A histidine flanked by isoleucine and glycine sits in a loop at this binding site, close to a pair of helices with largely nonpolar faces. The target was the dinitrogenase iron-molybdenum cofactor protein of a Candidatus Bathyarchaeota archaeon, possibly a single domain of it, and the binder was a 64-residue miniprotein. All structures and changes in binding were computed, and none was checked by experiment.

Target sequence: MPSNFCLILHAQSHGRDTLNRKKFRIAVATNEKKELEDNVSEVFGRANTFTIVQIEDGEIQGVKLIENPAATYIHGAGPIVVKELVDLKIDLIIAPQFGPGASTILEQHGVTMIKAEAGTKVREAIQDALTHVHNRS

Starting binder: ESLQERLIKIFKEMPERAIETMLEFFAERNNLDDKELKKIFEEIKNGELSEDQLEYFLEMIDDQ

This is the structural model for those sequences.
Amino acid sequence: MPSNFCLILHAQSHGRDTLNRKKFRIAVATNEKKELEDNVSEVFGRANTFTIVQIEDGEIQGVKLIENPAATYIHGAGPIVVKELVDLKIDLIIAPQFGPGASTILEQHGVTMIKAEAGTKVREAIQDALTHVHNRS
Amino acid sequence: ESLQERLIKIFKEMPERAIETMLEFFAERNNLDDKELKKIFEEIKNGELSEDQLEYFLEMIDDQ
């Protein structure tokens, strides 16, 4: 046990030198500016805000809020949001649904789409998404 | 009303940035260069797009 335990601890200690290996970003379509205390929006392309969460080794390391400039668009909100998510290098997007055009482009750029019920707390939606990603690996 | 007539009407009312963004993704998906993208933009204005192209643009515009 000690040699195997030391190897595990040594690998985790070396994590400071190789910490860049497991960082990713989650975006959540949200209603307000409450960040982790906010709720999942009823829409994707016209969501009022997006809450961006930095994940490192399964833990939340940072939270950022983005106001959606396309929230009031009659047409064309989806492309604007998808472009923003791609430019921000989002790995996972959480929303209640995704249109077919948006879905195609998100898939082509390697963005994982996770559906969460509108009104779900952001904290809960993120925990569910982290479980989903773990099970896929 | 034809799909082309509907698309042209919608484009007149869309923010230019949304149109540009939609076309950039179309060009990326189809490996089009700037010249080819310009040609497609003119084809939209002239109503000469294929049925598949029309459906692509309408789905992107009407995304919820």
């Amino acid at each position: 046990m000690p040699s195997n335990f030391c190897l595990i601890l040594h690998a985790q200690s070396h994590g400071r030198d190789t910490l860049n290996r497991k960082k990713f970003r989650i975006a959540v379509a949200t209603n307000e500016k409450k960040e982790l205390e906010d709720n999942v929006s009823e829409v994707f392309g016209r969501a009022n805000t997006f809450t961006i969460v930095q994940i490192e080794d399964g833990e939340i390391q940072g939270v950022k809020l983005i106001e959606n400039p396309a929230a009031t668009y009659i047409h064309g909100a989806g492309p604007i949001v998808v472009k923003e998510l791609v430019d921000l290098k989002i790995d996972l997007i959480i929303a209640p649904q995704f249109g077919p055009g948006a879905s195609t482009i998100l898939e082509q750029h390697g963005v994982t789409m996770i559906k969460a019920e509108a009104g779900t707390k952001v904290r809960e939606a993120i925990q569910d998404a982290l479980t989903h990603v773990h099970n896929r690996s | 009303e034809s799909l082309q007539e509907r698309l042209i009407k919608i484009f007149k009312e869309m923010p230019e940035r949304a149109i540009e963004t939609m076309l950039e993704f179309f060009a990326e998906r189809n490996n089009l260069d700037d010249k080819e993208l310009k040609k497609i933009f003119e084809e939209i204005k002239n109503g000469e797009l294929s049925e598949d192209q029309l459906e692509y643009f309408l789905e992107m515009i009407d995304d919820q």

Initially, the binder's helix 1 and the following loop met that histidine, target H75. Helix 2 lay along target P79, I80, K83 and H109, helix 4 covered target G101 and I105, and the tail reached target G45 and G99. Every edit was to the binder.

## Design 1

M14N/F25I/M60F ranked far below the starting design. Loop residue M14 had rested on target H75, F25 in helix 2 on target V82, K83, I105 and H109, and M60 in helix 4 on target P79, G101 and I105. The variant had no reliable pose, so its contacts could not explain the drop.

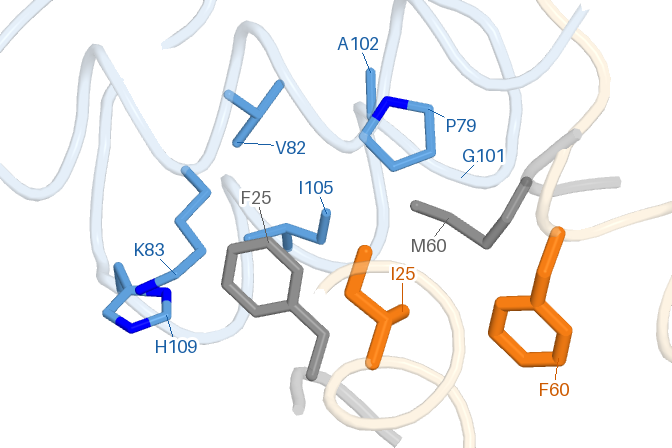
F25I/M60F near target P79, V82 and I105, with old side chains gray, new ones orange and target residues blue. Only one of the repeated predictions is pictured each time, with dashes for its possible hydrogen bonds; a bond that most other predictions lack is treated as absent in the text.

## Design 2

With R29L/Y56F/M60F/D63E, computed binding went up. R29 in helix 2 and Y56 in helix 4 had only grazed the target, whereas L29 packed against target T104 and I105, and F56 against I105. F60 kept methionine's contacts and added target G78, V82 and A102, plausibly because glycine and alanine leave room for a flat ring. In the tail, E63 kept the hydrogen bond to the target's G99 backbone and reached F44 and G78. The edits shared the credit, and this became the working design.

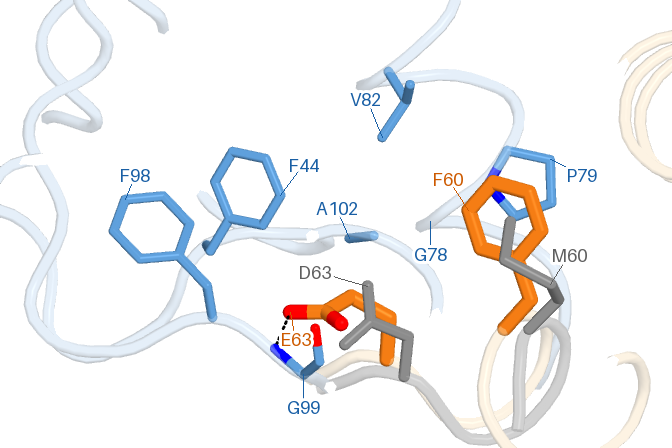
D63E/M60F with target F44, G78, P79, V82 and G99.

## Design 3

L29M/F60H/E63K was predicted to be strongly deleterious. M29 lost leucine's packing, and the smaller, more polar H60 retained only target G101, a likely poor match for this nonpolar patch. K63 traded the hydrogen bond to target G99 for contact with P100.

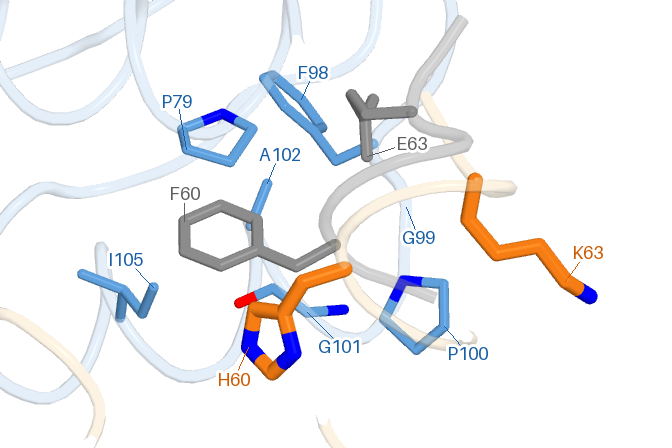
F60H/E63K beside target P79, G99, P100 and G101.

## Design 4

I10Q/P15M/E28S ranked far lower. In the working design, I10 in helix 1 touched target H75, loop residue P15 touched target Y73, and E28 in helix 2 hydrogen-bonded to target H109. No dependable pose emerged, leaving the cause unresolved.

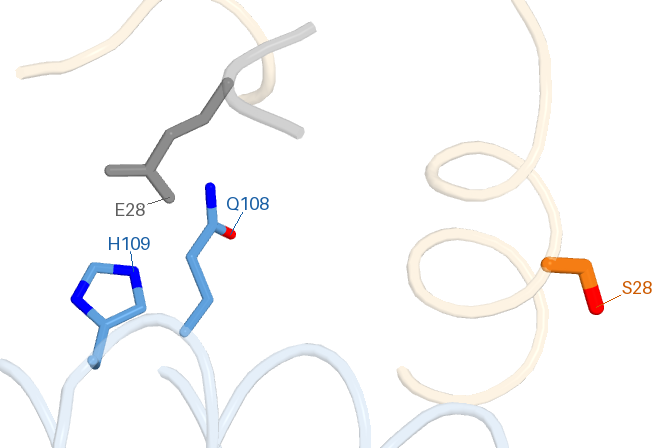
E28S laid onto the earlier pose, near target Q108 and H109.

## Design 5

Computed binding fell steeply with A18F/M22T/F25L/L29R, all in helix 2. F18 added target A70 and Y73 to alanine's contacts with G76 and I80, while T22 stayed on target P79. L25 exchanged target K83 for P79, and R29 lost target I105. Binder F56 and F60 also shed contacts, suggesting that the central nonpolar packing had loosened.

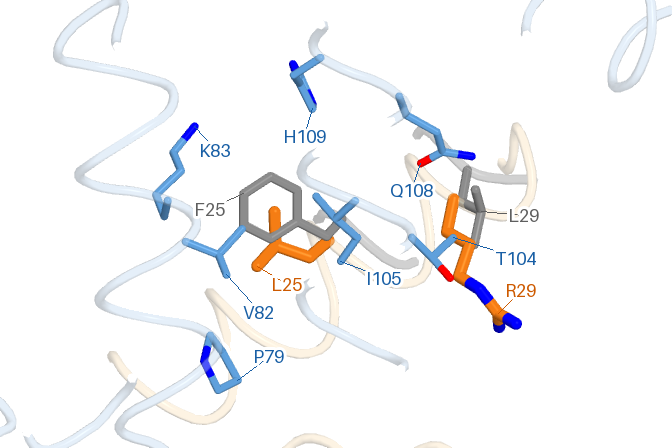
F25L/L29R among target V82, K83, T104 and I105.

## Design 6

L29F/I61W/E63Q ranked lower. I61 in helix 4 had formed a backbone hydrogen bond with target G76. W61 instead occupied much of the patch that F60 had covered, including target G78, P79 and V82, and the binder shifted, perhaps to accommodate the indole. F29 lost target I105, and Q63 merely brushed target P100.

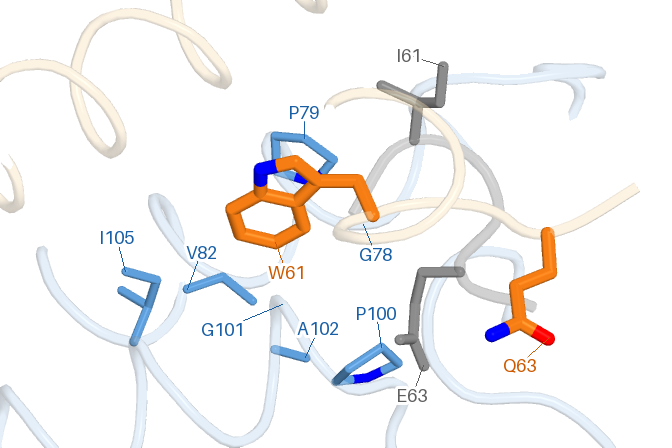
I61W/E63Q with target G78, P79, V82 and P100.

## Design 7

The prediction for T21Y/L29Q/E63N/Q64E was deleterious. Y21 in helix 2 added target I80 to threonine's contacts, and the terminal E64 formed a salt bridge with target R46. However, polar Q29 gave up leucine's packing and N63 lost the hydrogen bond to target G99. The gains apparently did not cover the losses.

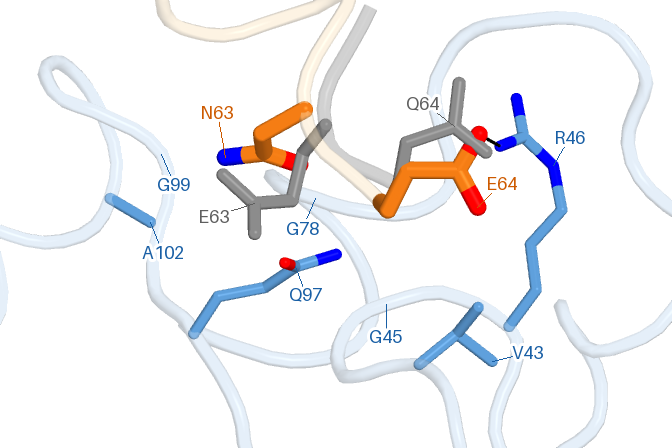
Q64E/E63N near target G45, R46 and G99.

## Design 8

E13L/M14I/E63R sent computed binding sharply down. E13 in helix 1 had skimmed target H75, whereas L13 made no lasting contact, and I14 still touched that histidine. R63 left the target, and binder Q64 lost its backbone bonds to target G45 and R46. A positive charge may be unwelcome near R46, consistent with lysine in design 3.

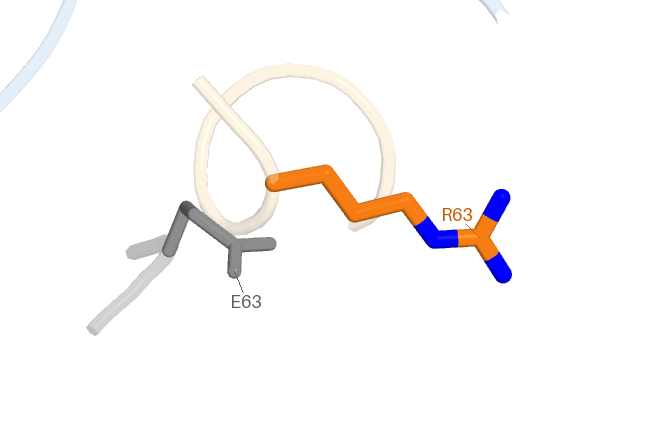
E63R, with the old binder laid onto the new pose and no target residue close enough to draw.

## Design 9

L29I/E59L/E63D ranked below the working design. L59 in helix 4 kept glutamate's contact with target P100 and added packing and a backbone bond at G101. I29 lost target T104, and the shorter D63 no longer bonded to target G99. The hydrogen bonds from binder I61 and D62 to target G76 and H75 also disappeared, suggesting that the end of helix 4 sat less securely.

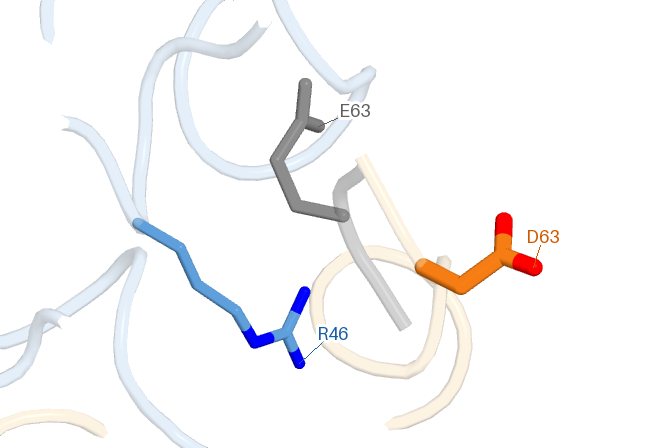
E63D near target R46, with the old binder laid onto the new pose.

## Design 10

R6M/M14I/F25M was predicted to be highly deleterious. Position 6 in helix 1 lost its faint contact with target H75, which I14 still touched. M25 kept phenylalanine's partners and added target P79, but the pose moved, F56 left target I105 and F60 left target V82. A flexible chain may support the neighboring packing less well than a ring, although the edit was not tested alone.

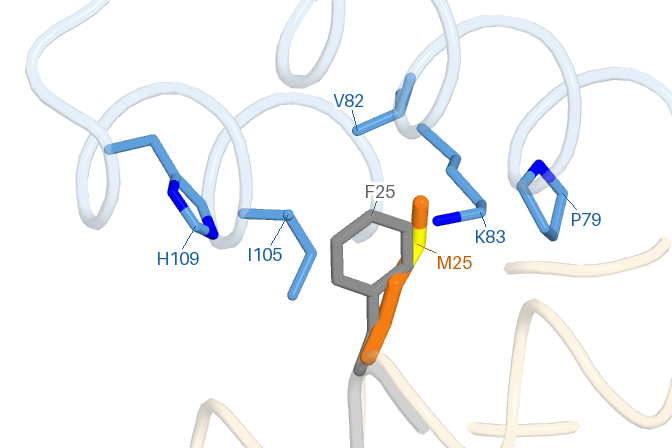
F25M with target P79, V82, K83 and I105.

## Design 11

F41P/F57L/E59N ranked higher and became the working design. Positions 41 in helix 3 and 57 in helix 4 had no persistent target contact before or after, and N59 lost glutamate's contact with target P100. Binder F56 moved from target I105 to G101, E63 settled against target G99 and P100, and F60 lost target G78 and V82. These contacts did not clearly explain the gain, which may have come from repacking within the binder.

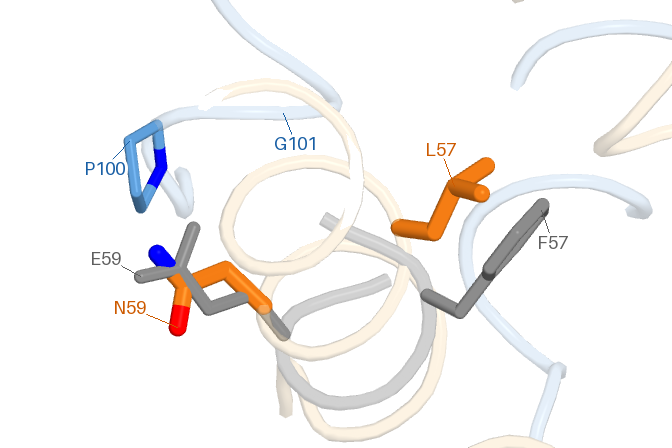
E59N/F57L near target P100 and G101.

## Design 12

With E28T/L29F/D62P, computed binding dropped a long way. T28 could not maintain glutamate's hydrogen bond to target H109, and F29 again lost target I105. P62 gave up aspartate's bond to target H75, and neighboring I61 lost its backbone bond to target G76. Proline lacks an amide hydrogen and restricts the backbone, so it may have distorted the end of helix 4.

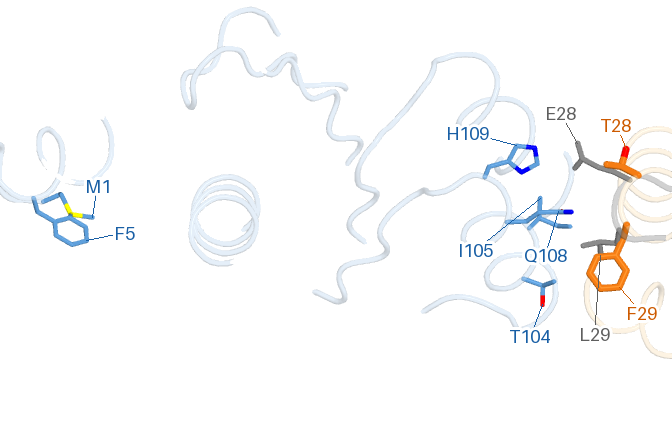
L29F/E28T beside target T104, I105, Q108 and H109.

## Design 13

T21V/I61A/D62M was predicted to be beneficial and was carried forward as the working design. V21 kept threonine's contacts with target P79 and K83, with a methyl replacing the hydroxyl, which plausibly suited the proline ring and the lysine's hydrocarbon stem. A61 preserved the backbone bond to target G76, a bond that needs no large side chain. M62 hardly reached target H75, but binder E13 now packed against it and hydrogen-bonded to it. That bond had also appeared in lower-ranking designs, so it was unlikely to be the whole explanation.

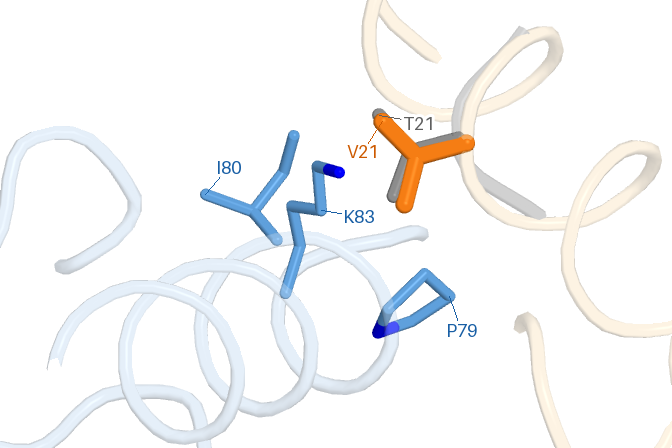
T21V with target P79, I80 and K83.

## Design 14

R17E/V21I/Q64M was predicted to be neutral, and the working design stayed. E17 in helix 2 packed against target I80, which arginine had only grazed, and I21 matched valine's contacts. M64 traded a side-chain hydrogen bond to target R46 for packing on V43 and R46. Its backbone bonds to target F44, G45 and R46 survived, perhaps explaining the tolerance.

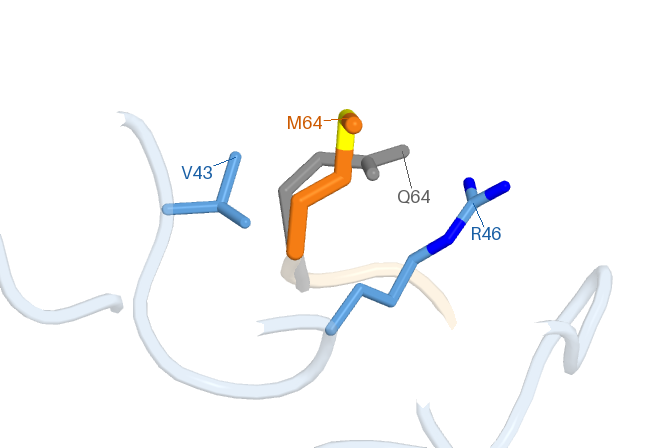
Q64M beside target V43 and R46.

## Design 15

Computed binding was essentially unchanged by R17V/E63G/Q64S, which was not adopted. V17 gained packing on target I80. G63 lost the hydrogen bonds that glutamate by then made to the target's G101 and A102 backbone, and S64 kept only the backbone bond to target G45. Either these tail contacts were dispensable or gains elsewhere, including binder F25 on target H109, offset them.

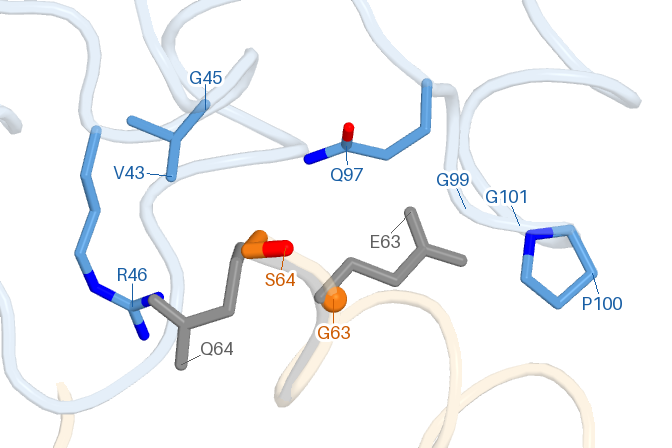
Q64S/E63G near target G45, R46, G99 and G101.

## Design 16

I10N/A18M/L29S/F56Y ranked much lower. N10 largely withdrew from target H75, while the bulkier M18 added target Y73. S29 swapped leucine's packing for a hydrogen bond to target Q108, and Y56 left target G101 and T104. Making these nonpolar contact residues more polar probably contributed, as might crowding at position 18.

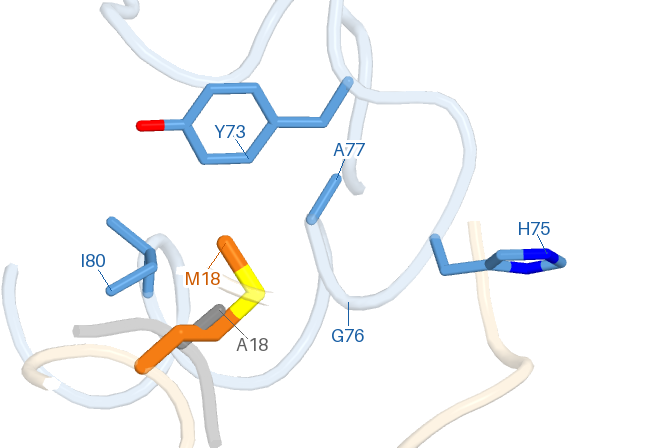
A18M with target Y73, G76 and I80.

## Design 17

Computed binding went far down with V21D/F25V/E63V. D21 lost target P79 and formed no salt bridge with K83, and the short V25 reached only target I105. V63 could not make glutamate's hydrogen bonds. Since glycine had been tolerated there, the lost helix 2 packing was a plausible cause, though valine's branching may also have hindered the tail.

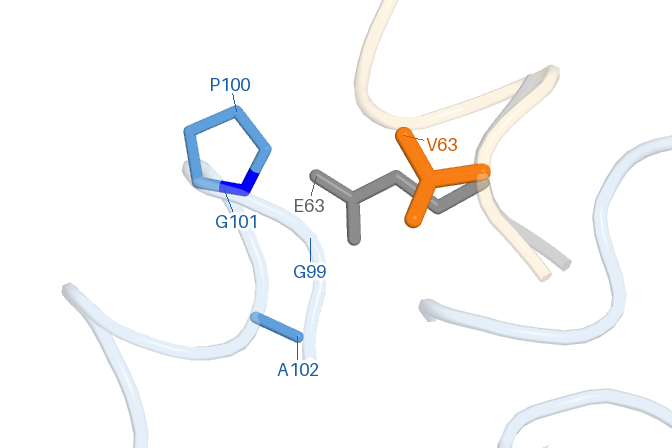
E63V beside target G99, G101 and A102.

## Design 18

A18N/F25W/E63R was predicted to be severely deleterious. A18 had fitted against target G76 and I80, F25 against target V82, K83 and I105, and E63 against the target backbone around G101. The larger replacements may not have fitted, but without a trustworthy pose this remained conjecture.

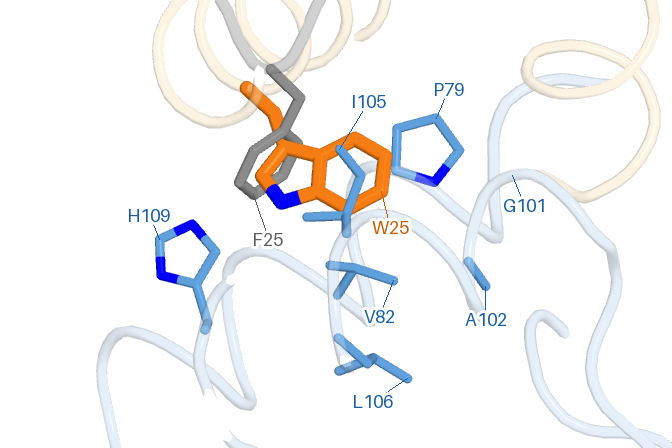
F25W laid onto the earlier pose, near target V82, I105 and H109.

## What the predictions favored

Design 13 was the best overall and ranked far above the start, with a confidently predicted interface. It carried T21V/R29L/F41P/Y56F/F57L/E59N/M60F/I61A/D62M/D63E.

Final binder: ESLQERLIKIFKEMPERAIEVMLEFFAELNNLDDKELKKIPEEIKNGELSEDQLEFLLNFAMEQ

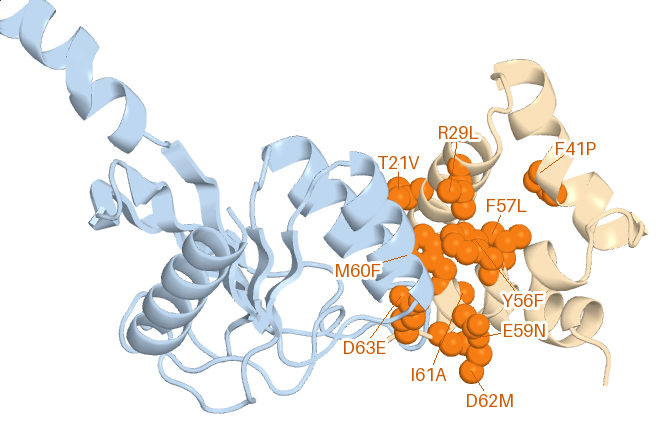
The final complex, with the target pale blue, the binder pale orange and side chains that differ from the start as orange spheres.

Because edits always came in groups, the preferences at single positions were inferences. The predictions chiefly favored nonpolar cover over target P79, V82, G101, T104 and I105, supplied by binder F25, L29, F56 and F60. Every design that replaced one of these in a working design that already held all of them ranked lower, even with a similar side chain. F60 alone was not sufficient, since it was also present in design 1. Nearby, the predictions favored a small alanine at binder position 18, against target G76 and I80, and valine or isoleucine at 21, against target P79 and K83.

Around the edge, the favored arrangement kept binder I10 and M14 on target H75, E28 bonded to target H109, and the backbone of position 61 bonded to target G76. Glutamate suited position 63, where it could accept hydrogen bonds from the target backbone, though glycine was tolerated. Positions 17 and 64 accepted varied side chains. The predictions argued against bulk at 18 and 61, proline at 62, positive charge at 63, and polar replacements in the central nonpolar patch.